# Mutating an antibody Fv against NapD

The target is the chaperone NapD from a Gammaproteobacteria bacterium.

Target sequence: MNISGVLVKAYPEKIVNIEKILATMNGVEVHGNNKDGRIVITVEQASAGRVSDTLVEIQDVPGVLSAAMIYHQFED

Starting heavy (HC) and light (LC) chains, each numbered sequentially: VH: EVQLVESGGGLVQPGKSLKLSCEASGFTFSLYDMHWVRQAPGRGLESVAYINPNGSTIKYADAVKGRFTVSRDNAKNLLFLQMNILKSEDTAMYYCARLDVGDDYWGQGTMVTVSS VL: DIQMTQSPSSLPASLGDRVTINCQASQDIGRALNWYQQKPGKAPKLLIYYAKLLADGVPSRFSGSGSGRDSSFTISSLESEDIGSYYCQQTRGKLFTFGPGTKLEIK

All structures and outcomes here are computed predictions, untested by experiment.

Step 1. HC Y32->W replaces a CDR-H1 tyrosine lying against NapD's E13, and LC K52->Y replaces a CDR-L2 lysine resting on NapD's T24. Carrying both, the binder is predicted to attach much less firmly. No reliable pose emerges. Either larger side chain may crowd the target, and both mutations are dropped.

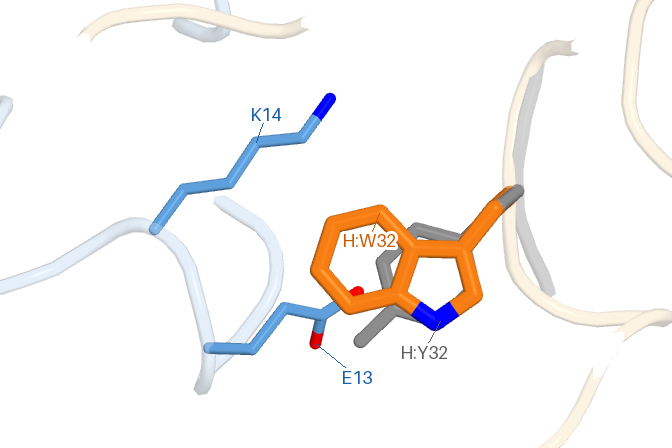
HC Y32->W, overlaid on the earlier pose near NapD's E13 and K14, with the old side chain gray, the new one orange and target residues blue. Here and below, any dashes link polar atoms that lie close in one sampled model; the text counts only contacts that most of the models share.

Step 2. HC D103->T changes a CDR-H3 aspartate that hydrogen-bonds to NapD's N17. The mutation leaves predicted affinity about the same. Threonine only grazes N17, while HC Y32 gains a hydrogen bond to the target's E13. The aspartate's bond appears dispensable or compensated, and the starting design stays.

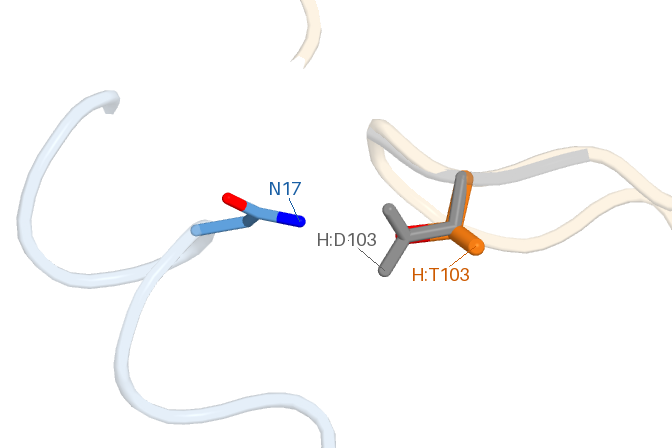
HC D103->T beside NapD's N17.

Step 3. HC N54->D in CDR-H2 and LC A32->H in CDR-L1 alter residues with no steady target contact. The variant's predicted affinity is higher than that of the starting design. HC D54 still makes no steady contact, but LC H32 packs against NapD's D60 and P62 and hydrogen-bonds to D60. LC R31 gains a hydrogen bond to the target's T24, while HC D103 loses its bond to N17. Histidine's polar ring plausibly fills space that alanine cannot reach, although its effect is not isolated. Both mutations are carried forward.

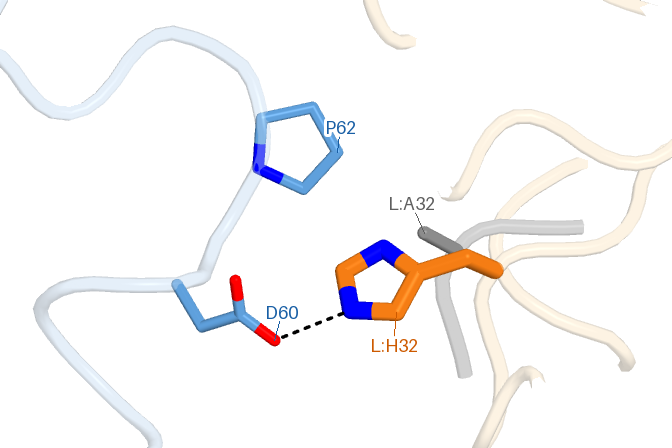
LC A32->H beside NapD's D60 and P62.

Step 4. LC R92->W removes a CDR-L3 arginine that forms a salt bridge with NapD's D60. With tryptophan here, the binder is expected to hold less firmly than the best design so far. The indole hardly reaches D60, and LC H32 also loses its hydrogen bond to that residue. This carboxylate seems to favor a positive partner over neutral bulk, so arginine stays.

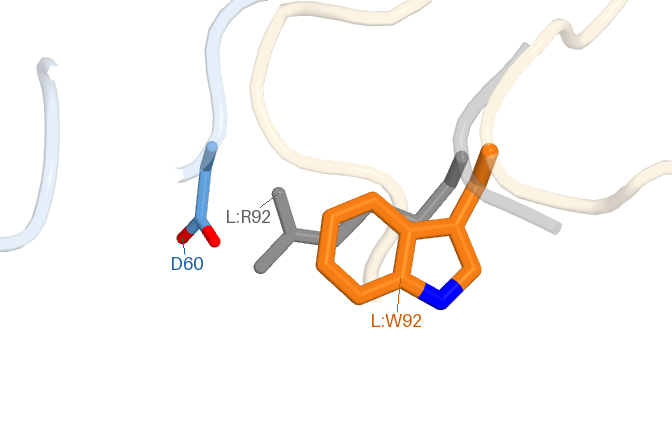
LC R92->W beside NapD's D60.

Step 5. LC Y50->N shrinks a CDR-L2 tyrosine that lies against NapD's I21. The mutation severely compromises predicted affinity, leaving no dependable pose. A short, polar amide probably cannot cover isoleucine as an aromatic ring does. Tyrosine is kept.

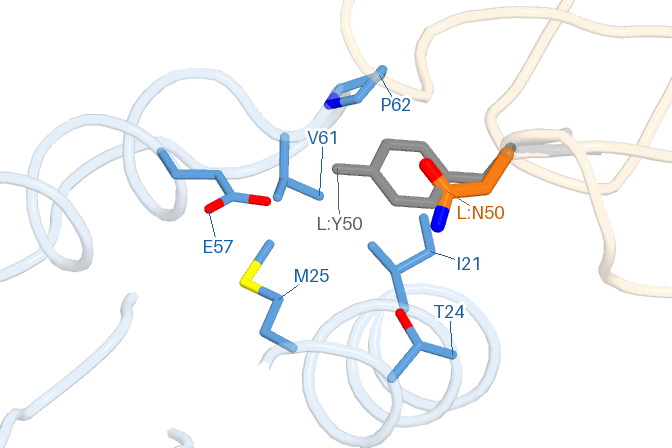
LC Y50->N among NapD's I21, M25 and P62.

Step 6. HC Y32->R replaces a tyrosine now hydrogen-bonded to NapD's E13, and LC L53->Q replaces a CDR-L2 leucine nestled against NapD's K20, I21 and T24. Computed affinity is far lower than that of the best design so far. HC R32 lies against E13 without the hydrogen bond, and LC Q53 only skims K20 and T24. HC V101 loses its packing with the target's K14, as does LC K52 with T24. Lost nonpolar contact is a likely cause, though either mutation could contribute. Neither is retained.

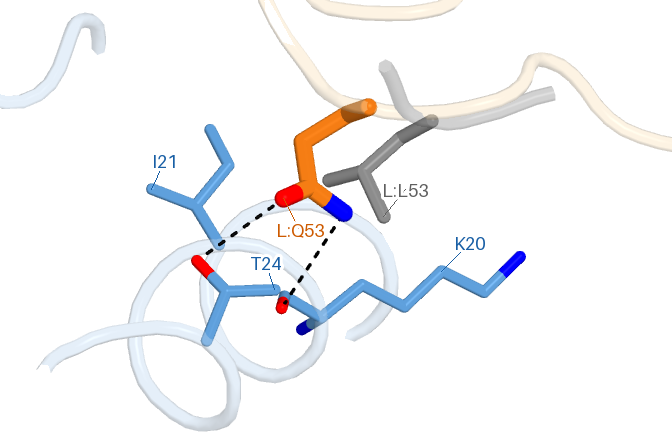
LC L53->Q beside NapD's K20, I21 and T24.

Step 7. LC R31->K changes an arginine that hydrogen-bonds to the side chain and backbone of NapD's T24, while LC Y50->R removes the ring against NapD's I21. Carrying the pair, the binder is predicted to attach far more weakly, and its placement becomes uncertain. Lysine keeps the charge but offers fewer hydrogen-bond donors, and arginine brings a charge to a nonpolar patch. Either could matter, and both are discarded.

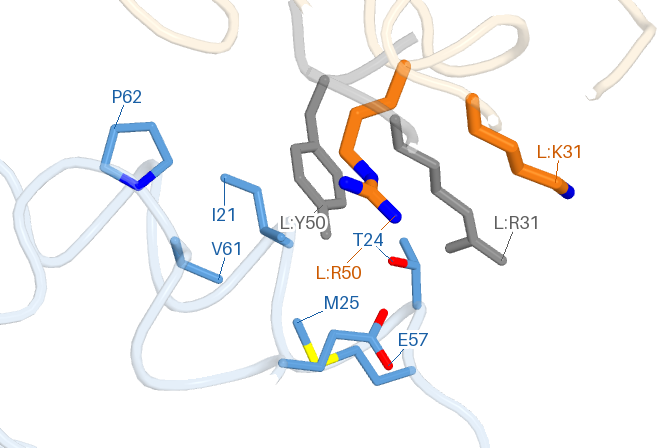
LC Y50->R and LC R31->K near NapD's I21, T24 and M25.

Step 8. In CDR-H3, HC D100->E lengthens an aspartate salt-bridged to NapD's K14, and HC G102->Q adds a side chain where glycine just brushes NapD's N17. Together they sharply reduce predicted affinity. No trustworthy pose remains to show why. The longer acid may misplace its charge, or the loop may need glycine's small size and backbone freedom. Both are dropped.

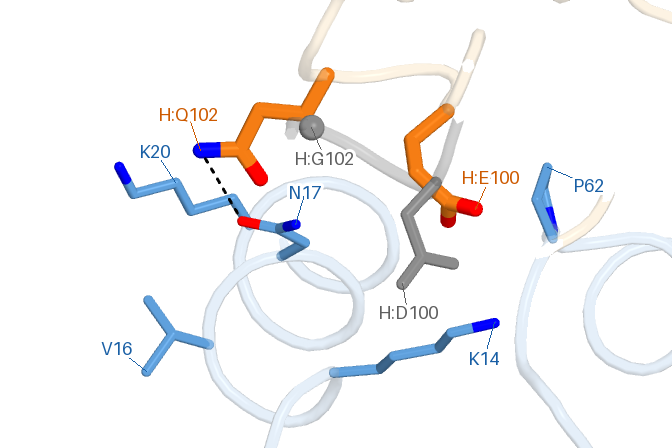
HC G102->Q and HC D100->E near NapD's K14 and N17.

Step 9. HC G102->A adds a methyl group to the glycine beside NapD's N17, and LC R92->F replaces the arginine paired with NapD's D60. This variant's modelled affinity is much lower than that of the best design so far, with no settled pose. Phenylalanine cannot form the salt bridge, echoing step 4, and alanine may add strain in CDR-H3. Neither is carried forward.

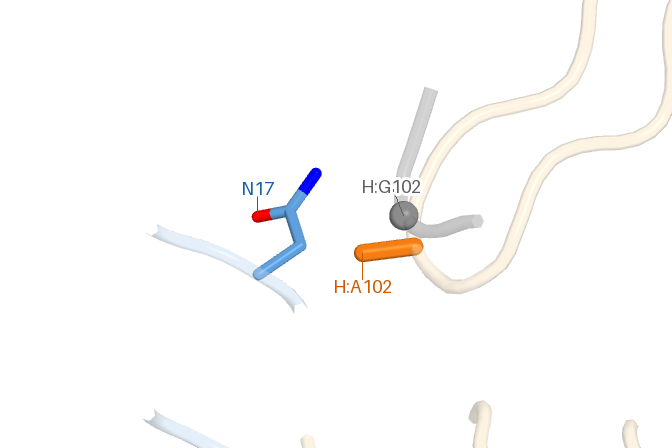
HC G102->A beside NapD's N17.

Step 10. HC G102->Y puts a ring at the same lightly touching glycine, and LC H32->V replaces the histidine that hydrogen-bonds to NapD's D60 and packs against D60 and P62. With both, the binder is expected to grip far less firmly. HC Y102 reaches the target's K14 and N17, but neighboring HC V101 loses its K14 packing and its backbone hydrogen bond to N17. LC V32 touches only P62, and LC R31 loses a hydrogen bond to T24. The ring's new contacts apparently fail to offset these losses, so both mutations are rejected.

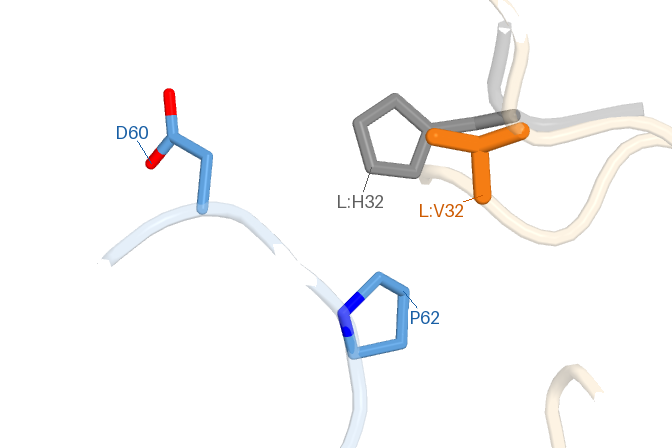
LC H32->V beside NapD's D60 and P62.

Step 11. HC L31->R changes a CDR-H1 leucine that scarcely meets NapD's Y11. The mutation boosts predicted affinity. Arginine packs against Y11 and forms a salt bridge with the target's E13, although LC H32 loses its hydrogen bond to D60. A long, positive side chain likely suits this spot because it can lie along the ring and reach the acid. The mutation joins the best design so far.

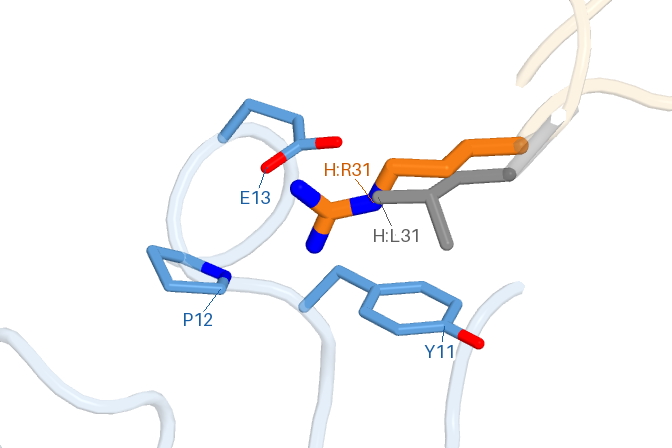
HC L31->R beside NapD's Y11, P12 and E13.

Step 12. LC L53->Q, this time alone, replaces the leucine against NapD's K20, I21 and T24. Predicted affinity is far below that of the best design so far. Glutamine makes only glancing contact with all three, LC R31 loses its hydrogen bond to the T24 backbone, and LC K52 no longer rests on T24. A polar amide seems ill suited to isoleucine and the hydrocarbon parts of lysine and threonine. This mutation alone could account for step 6, and leucine stays.

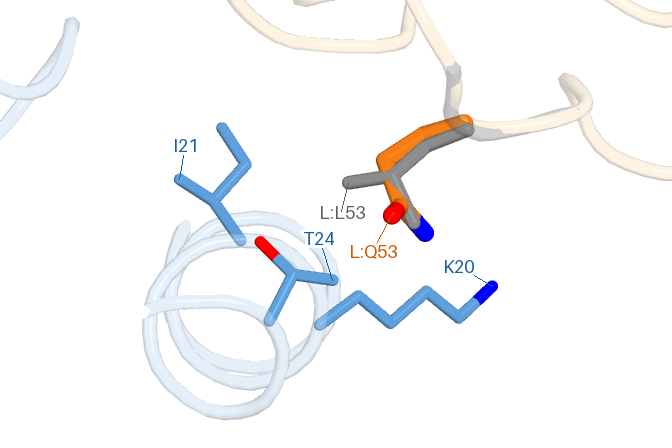
LC L53->Q among NapD's K20, I21 and T24.

Step 13. HC Y32->R and HC D103->S alter residues that now only brush the target, the tyrosine at E13 and K14 and the aspartate at N17. Carrying them, the binder is predicted to attach less firmly. HC S103 remains marginal. HC R32 forms a salt bridge with E13 but sits near the positive K14, and HC D100 loses its salt bridge and packing with that lysine. Since threonine was tolerated at HC 103, the arginine's competing charge is the likelier cause, though it is not isolated. Both are dropped.

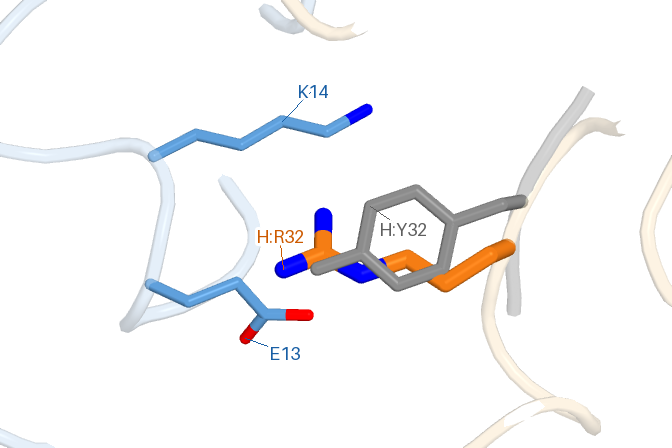
HC Y32->R beside NapD's E13 and K14.

Step 14. LC Y50->R, on its own, replaces a tyrosine that here packs against NapD's I21 and P62 and hydrogen-bonds to its E57. The mutation greatly weakens predicted binding, and no credible pose is found. Although arginine could in principle pair with E57, this result and step 5 suggest that the ring's nonpolar packing matters more. Tyrosine is retained.

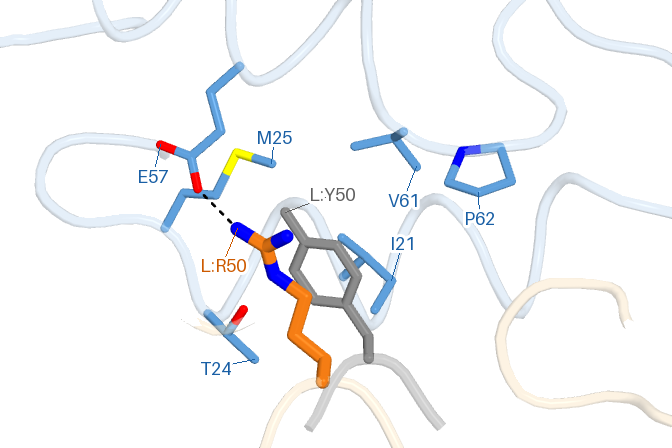
LC Y50->R near NapD's I21, E57 and P62.

Step 15. LC L53->V shortens the leucine against NapD's K20, I21 and T24, and LC F96->Y adds a hydroxyl to a CDR-L3 residue with no steady target contact. The variant's computed affinity is higher than that of the best design so far. LC V53 packs against K20 and I21, LC Y96 still has no steady contact, and LC H32 regains its hydrogen bond to D60. Unlike glutamine, valine keeps this site nonpolar, but the contacts do not reveal which mutation brings the gain. Both are carried forward.

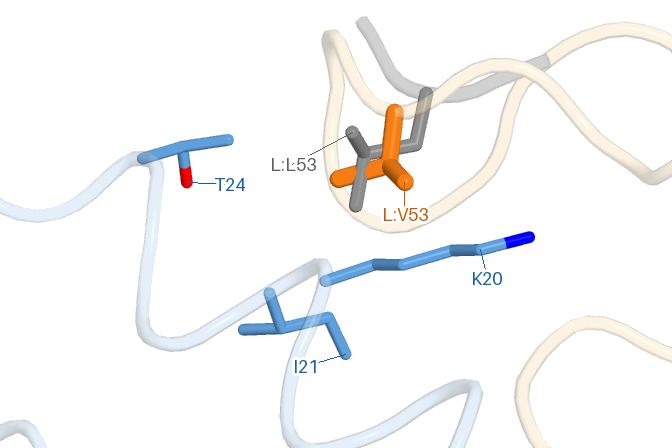
LC L53->V beside NapD's K20, I21 and T24.

Step 16. LC R31->I replaces the arginine hydrogen-bonded to NapD's T24, and LC Y50->N replaces the tyrosine now covering NapD's I21, M25 and P62. With this pair, the binder is expected to hold much less firmly. LC I31 trades the hydrogen bond for packing against M25, LC N50 reaches only I21, and LC H32 loses its bond to D60. Gains elsewhere, from HC R31 to E13, HC V101 to N17 and LC H32 to V61, evidently do not compensate. Losing the ring may be explanation enough, as in step 5. Neither mutation is kept.

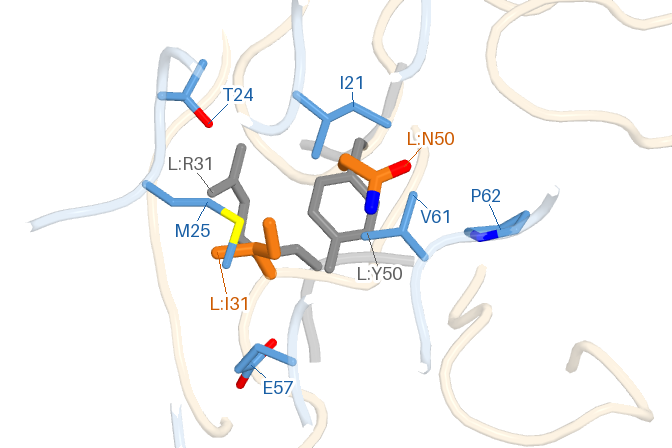
LC Y50->N and LC R31->I near NapD's I21, T24, M25 and P62.

The best design overall comes from step 15 and carries HC L31->R, HC N54->D, LC A32->H, LC L53->V and LC F96->Y. Its interface is confidently modelled, and it is predicted to bind far better than the starting design.

Final sequences: VH: EVQLVESGGGLVQPGKSLKLSCEASGFTFSRYDMHWVRQAPGRGLESVAYINPDGSTIKYADAVKGRFTVSRDNAKNLLFLQMNILKSEDTAMYYCARLDVGDDYWGQGTMVTVSS VL: DIQMTQSPSSLPASLGDRVTINCQASQDIGRHLNWYQQKPGKAPKLLIYYAKVLADGVPSRFSGSGSGRDSSFTISSLESEDIGSYYCQQTRGKLYTFGPGTKLEIK

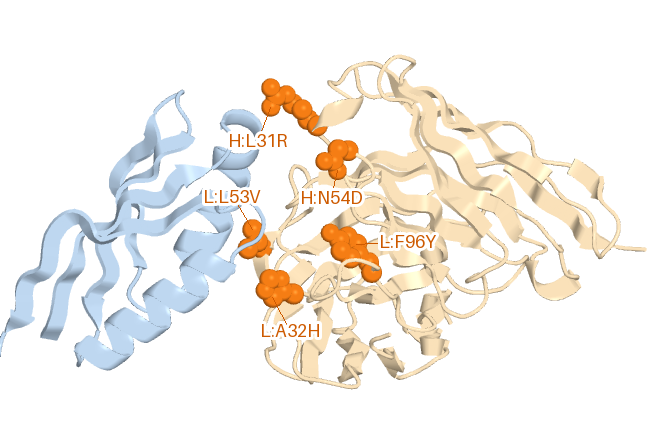
The final complex, with NapD pale blue, the binder pale orange and side chains that differ from the start as orange spheres.

For this target, the predictions favor a nonpolar center ringed by polar partners. The center wants an aromatic ring at LC 50 over NapD's I21, M25 and P62, and an aliphatic side chain at LC 53 against its K20 and I21. Framework residue LC Y49 covers the target's I21 and hydrogen-bonds to N17, while HC V101 packs against K14 and P62 and bonds to N17 through its backbone.

Around these, the favored design pairs LC R92 and LC H32 with NapD's D60, HC D100 with its K14, and LC D56 with its K20, while LC R31 and LC K52 meet its T24. Arginine is also favored at HC 31, near the target's Y11 and E13, although its salt bridge is not a steady feature of the final model.

The predictions argue against asparagine or arginine at LC 50, glutamine at LC 53, and an aromatic replacement for LC R92. More tentatively, because these mutations only came in pairs, they discourage replacing HC G102 or placing a positive charge at HC 32, close to NapD's K14.